Q: The target is a DinB-like domain-containing protein from Bacteroidota, with this sequence: MTTTQHLLHDVGLARQRYLDAVANLDEAAAQWKPAPSRWSAVDITEHLFWAEQGGILGMWKTLLGIRAGTVSYEGVGPNDGLSIEEVIRRTWQENERVPAVAAPRMGGPLAYWASALHGLQASLADFCAILQEDDLLRKAHPHPISGSMTFGQRLEFLRFHIDRHRSQVEALTLLWAAQDIHQST

The starting design is a 66-residue minibinder: MSLFDMDNIPLVYEFLYLRHLWFRAAKDGKPDEAAAHLAKLKKFAAANGFPEENVYNKSDLQDQDY

A model of the two together, with the target as the first chain:
């Protein structure tokens, strides 16, 4: 497998681990918010969808623009040569604010957002199919939190972002199970 | 330019990143860095048709706990 195919596969594994983590939530658990300003499992799933959908489309437009010679994001940046773990260590923080474009705002049933998130693997695969191996070293458009990254770093970022929110939803599930108003299993 | 402009996602995300840098420097108590980031953000916004109110409007952000 090419490096791109390994990166795509690893995102797919993280996606499936996330979907498994929410698969058994009933409606009450899925919609529960620990406080009015905090996300439910539905909200987290919707956020993951918007963040990845925006990232895939942005990368696609950027790659086509680079190939057409109409855009370039090359230049020295603070993430140059760093592992994705180092980028995350530098740029992610507790209590991070999410821009509205990636924020949950529609709601609805968990099944819809889980299905939508599941479907993004196909869009990501089609993007990866047009990506050449040496494109992995080219810079994509800035991520709104972590900034300038290569296409390779952006593909790795997707896995870590999904895994972060899987941990969040697992913690939320344990908190829900500890509430006195329902029976935990 | 709207922050929901799906036709211009790369420019919207560059705007959001520049604004994030300003907010982060201000939150960290680094006024010289915050001023530099704000100046860069304003220049980028003017050049690319982002309304000045998008620079200062914090209502489009949501907190997320870990």
């Amino acid at each position: 497998m090419t490096t791109t195919q390994h990166l795509l596969h690893d995102v797919g594994l993280a996606r499936q681990r996330y979907l498994d983590a929410v698969a058994n939530l009933d409606e009450a658990a899925a919609q529960w918010k620990p406080a009015p300003s905090r996300w439910s499992a539905v909200d987290i799933t919707e956020h993951l969808f918007w963040a990845e959908q925006g990232g895939i489309l942005g990368m696609w437009k950027t790659l086509l623009g680079i190939r057409a010679g109409t855009v370039s994001y090359e230049g020295v940046g603070p993430n140059d040569g760093l592992s994705i773990e180092e980028v995350i260590r530098r740029t992610w923080q507790e209590n991070e604010r999410v821009p509205a474009v990636a924020a949950p705002r529609m709601g609805g049933p968990l099944a819809y957002w889980a299905s939508a998130l599941h479907g993004l693997q196909a869009s990501l695969a089609d993007f990866c199919a047009i990506l050449q191996e040496d494109d992995l070293l080219r810079k994509a458009h800035p991520h709104p939190i972590s900034g300038s990254m290569t296409f390779g770093q952006r593909l790795e970022f997707l896995r870590f972002h999904i895994d972060r929110h899987r941990s969040q939803v697992e913690a939320l599930t344990l908190l829900w199970a500890a509430q006195d108003i329902h029976q935990s299993t | 330019m709207s922050l929901f402009d799906m036709d211009n996602i790369p420019l919207v995300y560059e705007f959001l990143y520049l604004r994030h840098l300003w907010f982060r420097a201000a939150k960290d108590g680094k006024p010289d860095e915050a001023a530099a980031h704000l100046a860069k953000l304003k220049k980028f916004a003017a050049a690319n048709g982002f309304p000045e109110e998008n620079v200062y409007n914090k209502s489009d952000l949501q907190d997320q706990d870990y």

Where do the two meet?

A: The binder's first helix lies across the target's Gly54, Leu57 and Gly58, its Pro99, and its loop from His141 to Gly147. The binder's C-terminal tail follows the target loop around Glu96 to Ala100 and reaches target Arg38 and Trp39. All structures and binding effects here are computed predictions, not laboratory measurements. Each variant is built on the best design so far, called the template.

Q: Could N8T, L61K and Y66F together boost the binder's affinity?

A: No, they likely reduce it, so the starting design remains the template. All are in binder loops. Thr8 loses a glancing contact with target Lys61. Binder Leu61 rests against target Arg97 and Pro99, whereas the lysine only grazes Arg97, a like charge. Binder Phe66 makes fuller contact than the tyrosine, against target Glu96, His143, Ile145 and His161, but binder Phe4 loses its packing. No single swap can be blamed.

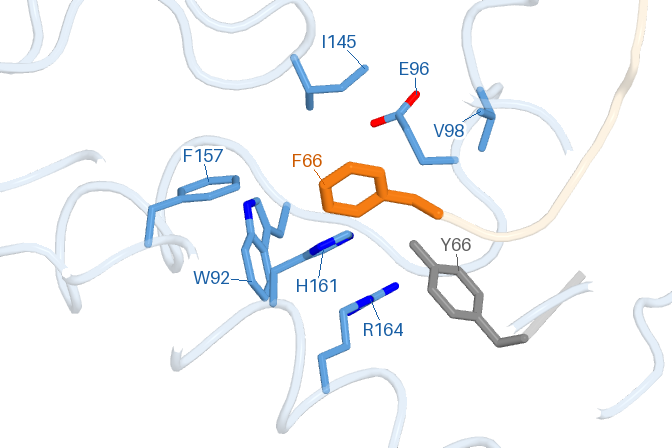
Y66F, with the old binder laid onto the new pose, the old side chain in gray, the new in orange, and target residues including Glu96, Ile145 and His161 in blue. Each close-up shows one of several predicted models, with close polar atoms joined by dashes; the text counts only contacts that most of the models share.

Q: How does the L16E variant stack up against the template?

A: Ahead of it in predicted binding, and it becomes the template. In the binder's first helix, Leu16 touches target Pro99 and Pro144, while Glu16 keeps only Pro99. Elsewhere, binder His20 gains a hydrogen bond to the backbone of target Ile145, and binder Asp65 gains one to the backbone of target Asn95, plus a salt bridge with Arg164. Some contacts with target Gly58 and Lys61 disappear. The glutamate may help by letting the binder settle differently, since its own contacts don't explain the gain.

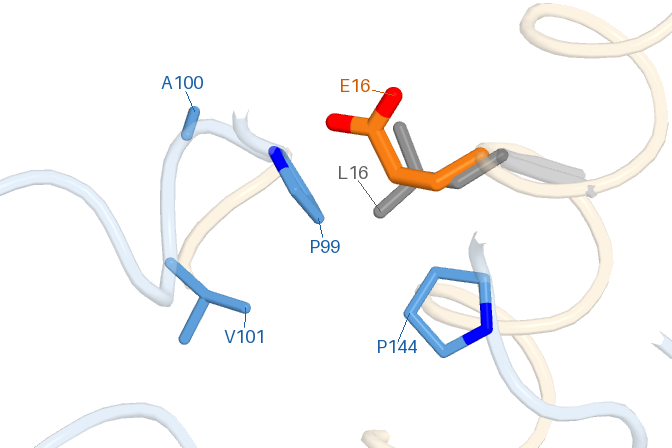
L16E beside target Pro99, Ala100, Val101 and Pro144.

Q: In your view, do I9T, E16Y and H20M push affinity up or down?

A: Far down, by prediction, and the template stays. In its first helix, Ile9 covers target Gly54 and Leu57, Glu16 meets target Pro99, and His20 holds target Ile145. The swaps make the first position more polar, the second bulkier and the third unable to donate that histidine's hydrogen bond. The variant cannot be placed reliably on the target, so which change matters is unknown.

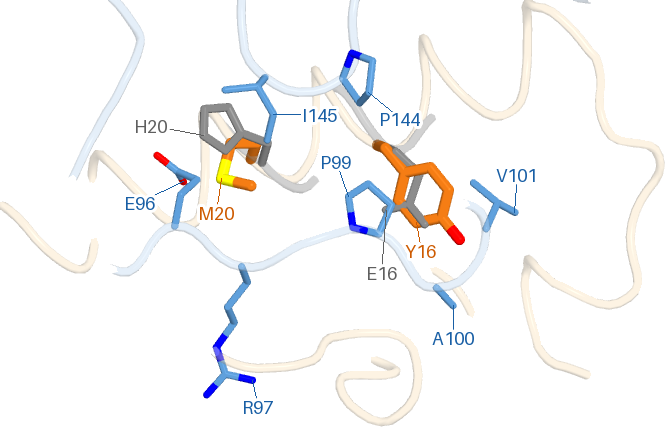
E16Y and H20M, with target residues including Pro99, Pro144 and Ile145.

Q: Does V55I bring about stronger binding than the template's?

A: No, predicted binding is about the same, and the swap is not kept. Position 55 is in the binder's third helix, where neither valine nor the slightly larger isoleucine makes lasting contact with the target.

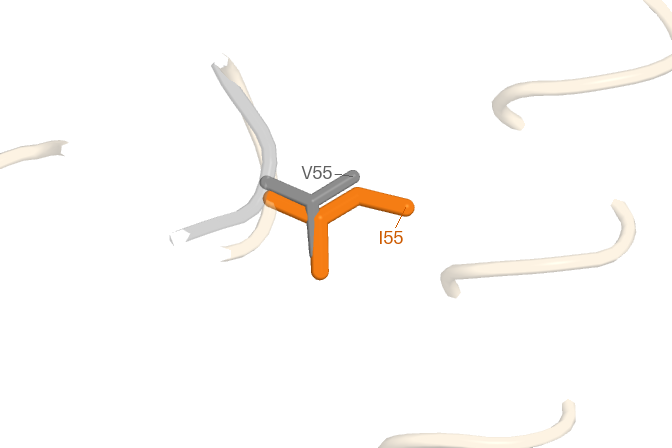
V55I, with no target residue near enough to be drawn.

Q: Could E14D with F23W raise affinity?

A: No, the pair likely lowers it sharply and is dropped. Both first-helix positions keep their partners: Asp14 meets target Pro142, and Trp23 meets target Arg97. In the tail, binder Asp63 takes over from Asp65 in bonding to the backbone of target Asn95. The shorter acid or the larger ring may fit less well, but the contacts don't account for so large a loss.

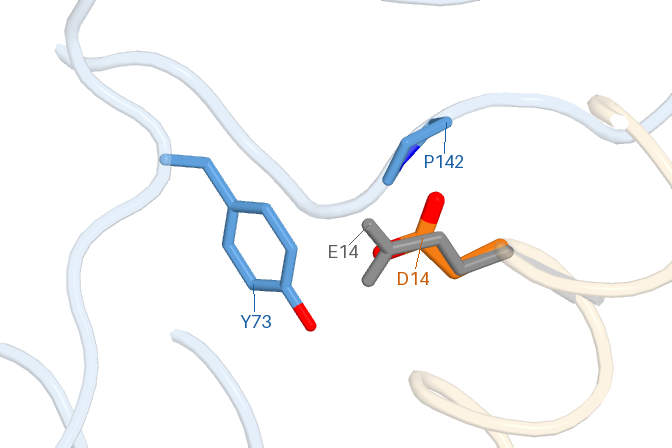
E14D beside target Tyr73 and Pro142.

Q: How does a variant with M6Y, I9L and L61E compare with the template?

A: It comes out ahead in predicted binding, and all three swaps carry forward. In the binder's N-terminal loop, Tyr6 keeps methionine's contact with target Val101 but not Leu57. Binder Leu9 covers target Gly58 as well as Gly54 and Leu57. In the tail, Glu61 gives up the leucine's packing, by now against target Ala103 and Pro104, and just brushes Arg97. Binder His20 and Tyr66 gain packing too. Leucine's shape may suit the flat, glycine-bearing target helix, and an acid may suit the nearby arginine, but neither effect is isolated.

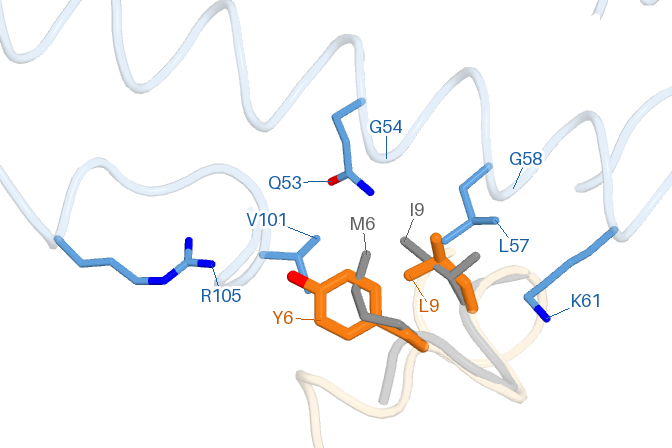
I9L and M6Y, with target residues including Gly54, Leu57, Gly58 and Val101.

Q: Which way do you expect Y13F and Q62Y to move affinity?

A: Up, according to the prediction, making this the new template. In the first helix, Phe13 loses the tyrosine's hydrogen bond to the backbone of target Gly54, yet its ring still nestles among target Gly54, Val101, His141 and Pro144. In the tail, Tyr62 lies against target Arg97 and hydrogen-bonds to it, where glutamine hardly made contact. Binder Glu61 now bonds to target Trp39 and the Val98 backbone, while binder Gln64 leaves target Trp39 and Glu96. The gain could come from a plain ring in a largely nonpolar pocket, from the rearranged tail, or from both.

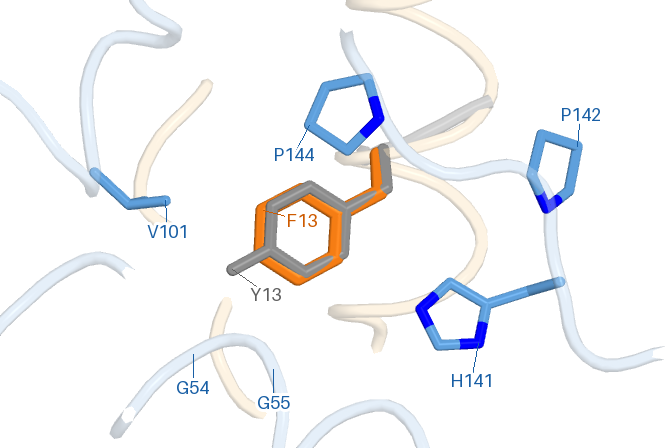
Y13F among target residues including Gly54, Val101, His141 and Pro144.

Q: Does Q64Y make binding stronger than the template's?

A: No, modelled binding roughly matches it, so Gln64 stays. Either tail residue sits against target Arg38 and Asn95 and bonds through its backbone to target Gln168. Tyrosine loses the hydrogen bond to Arg38, perhaps offset by binder Glu61 packing against target Trp39 and Val98.

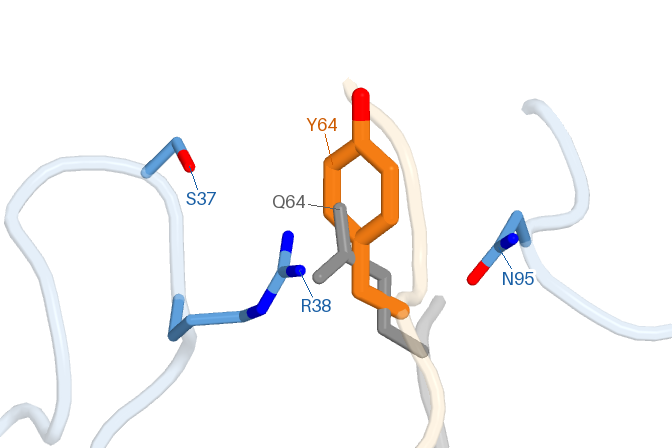
Q64Y beside target Ser37, Arg38 and Asn95.

Q: Could F23L boost affinity?

A: No, binding likely stays level, and the template keeps Phe23. Leucine leans on target Arg97 as the ring does, although neighbouring binder Arg24 loses its hydrogen bond to target Gln93. This helix position apparently doesn't require an aromatic side chain.

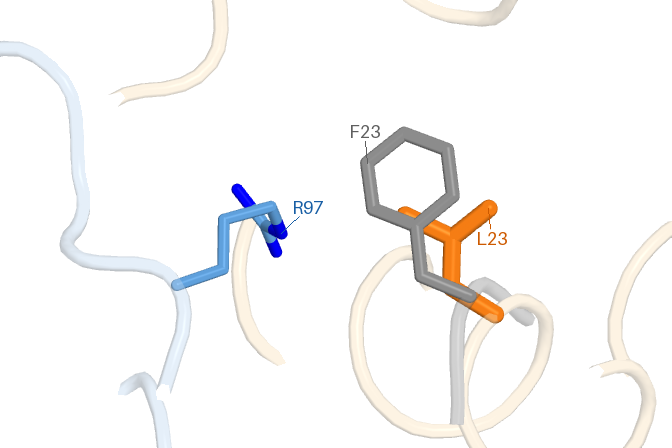
F23L beside target Arg97.

Q: Where does the Y6A variant stand against the template?

A: Roughly level in predicted binding, and it isn't adopted. In this template, binder Tyr6 only skims target Gln53, Leu57, Lys61, Val101 and Arg105, and alanine skims just Leu57 and Lys61. Removing the ring at so little cost suggests that it carries little of the interface.

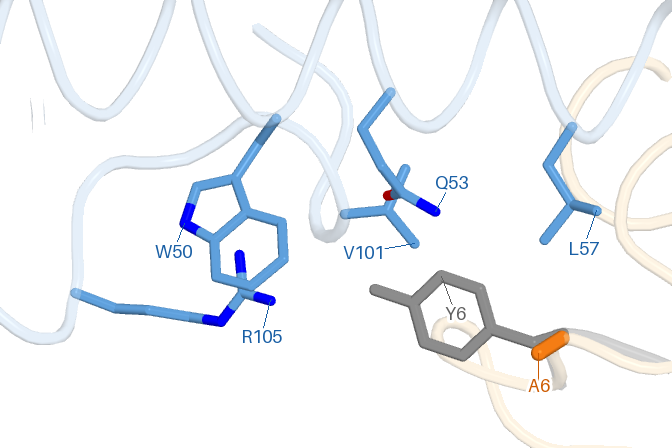
Y6A, with target residues including Gln53, Leu57, Val101 and Arg105.

Q: What is your reading of L9M: affinity up or down?

A: Down, as computed, so Leu9 stays. The binder's leucine covers target Gly54 and Leu57, while methionine keeps Leu57 but trades Gly54 for Val101. Binder Asp60 also loses its salt bridge with target Arg97, despite new contacts near the binder's N-terminus. Glycine leaves a helix surface open to close packing, and branched leucine may fill that space better than a longer, more flexible chain.

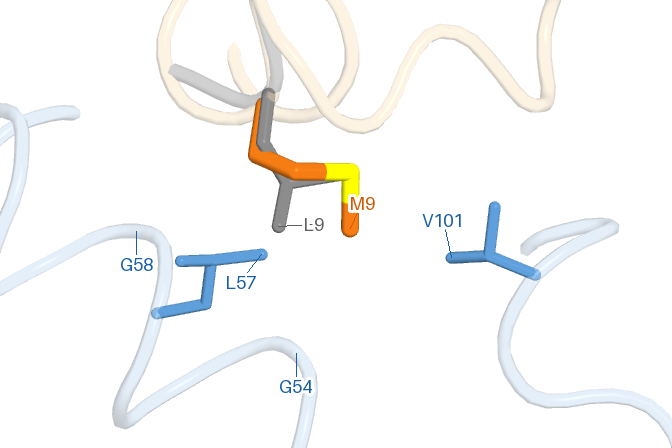
L9M beside target Gly54, Leu57, Gly58 and Val101.

Q: Do L9I and E16L give stronger binding than the template?

A: No, predicted binding weakens greatly, and neither is kept. Both restore starting residues in the first helix. Ile9 touches target Leu57 and Gly58 but misses Gly54. Leu16 still meets target Pro99, but cannot make the hydrogen bond that Glu16 by now forms with the backbone of target Ala100. That loss fits the earlier advantage of glutamate over leucine, though L9I may share the cost.

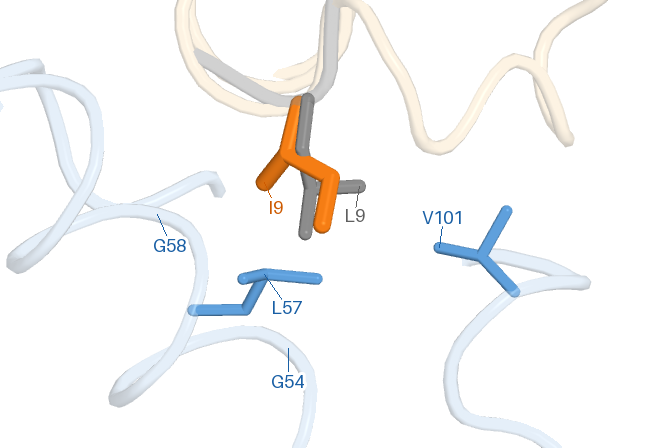
L9I beside target Gly54, Leu57, Gly58 and Val101.

Q: Could F13Y, E16L and F23R improve affinity?

A: No, they likely cut it severely, leaving the template unchanged. Along the binder's first helix, Tyr13 loses contact with target Val101, Leu16 lacks the bond to target Ala100, and Arg23 finds no stable partner where phenylalanine lay against target Arg97. Repulsion between the arginines is plausible, but can't be separated from the other swaps.

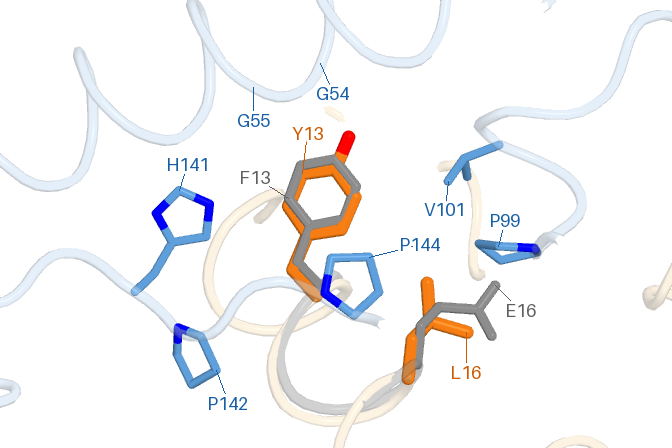
F13Y and E16L, with target residues including Gly54, Pro99, Val101 and Pro144.

Q: How does F13R with Q64F measure up to the template?

A: Far behind it in predicted binding, and both are discarded. No dependable bound arrangement emerges, so only the old contacts offer clues. Arginine would bring a charge into the largely nonpolar pocket that holds binder Phe13, and phenylalanine could not reproduce the hydrogen bond from binder Gln64 to target Arg38. Since tyrosine is tolerated at position 64, F13R is the likelier cause.

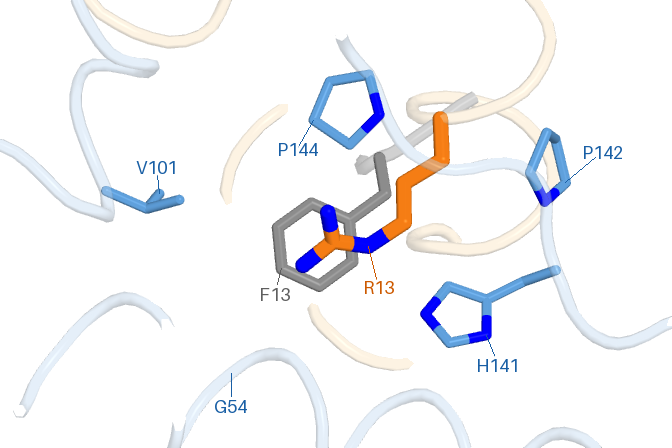
F13R, with target Gly54, Val101, His141, Pro142 and Pro144.

Q: Would you expect F13Y, E16L and Y62D to push affinity up or down?

A: Steeply down, in the prediction, so the template holds. Again binder Tyr13 misses target Val101, and binder Leu16 lacks the bond to target Ala100. In the tail, Asp62 gives up the tyrosine's hold on target Arg97 and pairs backbone to backbone with target Val98, while binder Asp63 forms a salt bridge with that arginine. Every variant restoring Leu16 fares much worse, which points to that swap, although it always comes with others.

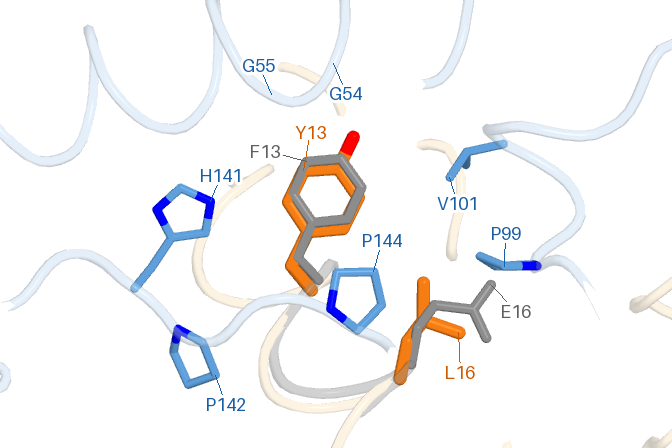
F13Y and E16L, with target residues including Pro99, Val101, His141 and Pro144.

Q: Which design is best overall?

A: The one carrying M6Y, I9L, Y13F, L16E, L61E and Q62Y. It is predicted to bind far better than the start, with a confidently modelled interface. Its sequence is: MSLFDYDNLPLVFEFEYLRHLWFRAAKDGKPDEAAAHLAKLKKFAAANGFPEENVYNKSDEYDQDY

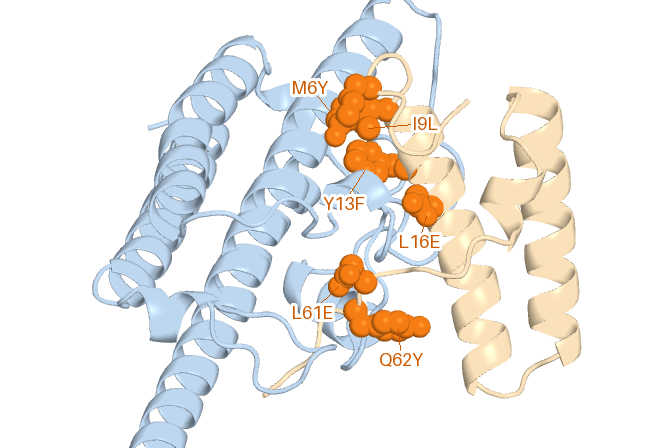
The whole final complex, with the target pale blue, the binder pale orange and the side chains that differ from the start as orange spheres.

Q: What does this target want from a binder?

A: The predictions favor a helix with close nonpolar packing and well-placed polar groups. Binder Leu9 covers target Gly54 and Leu57, and binder Phe13 fills the pocket by target Val101, His141 and Pro144. Binder Glu16, the only improvement isolated by a single swap, bonds to the backbone of target Ala100. Binder Tyr17 and His20 hold the target loop around Ile145, though neither is varied alone.

They also favor an acidic, partly aromatic tail. Binder Asp60 and Tyr62 engage target Arg97, binder Glu61 bonds to target Trp39 and Val98, and binder Asp63 and Asp65 pair with target Arg164.

The binder appears to tolerate alanine at 6, leucine at 23, isoleucine at 55 and tyrosine at 64. The predictions argue against methionine at 9 and leucine at 16 and, less certainly because those swaps come in groups, against arginine at 13 or 23.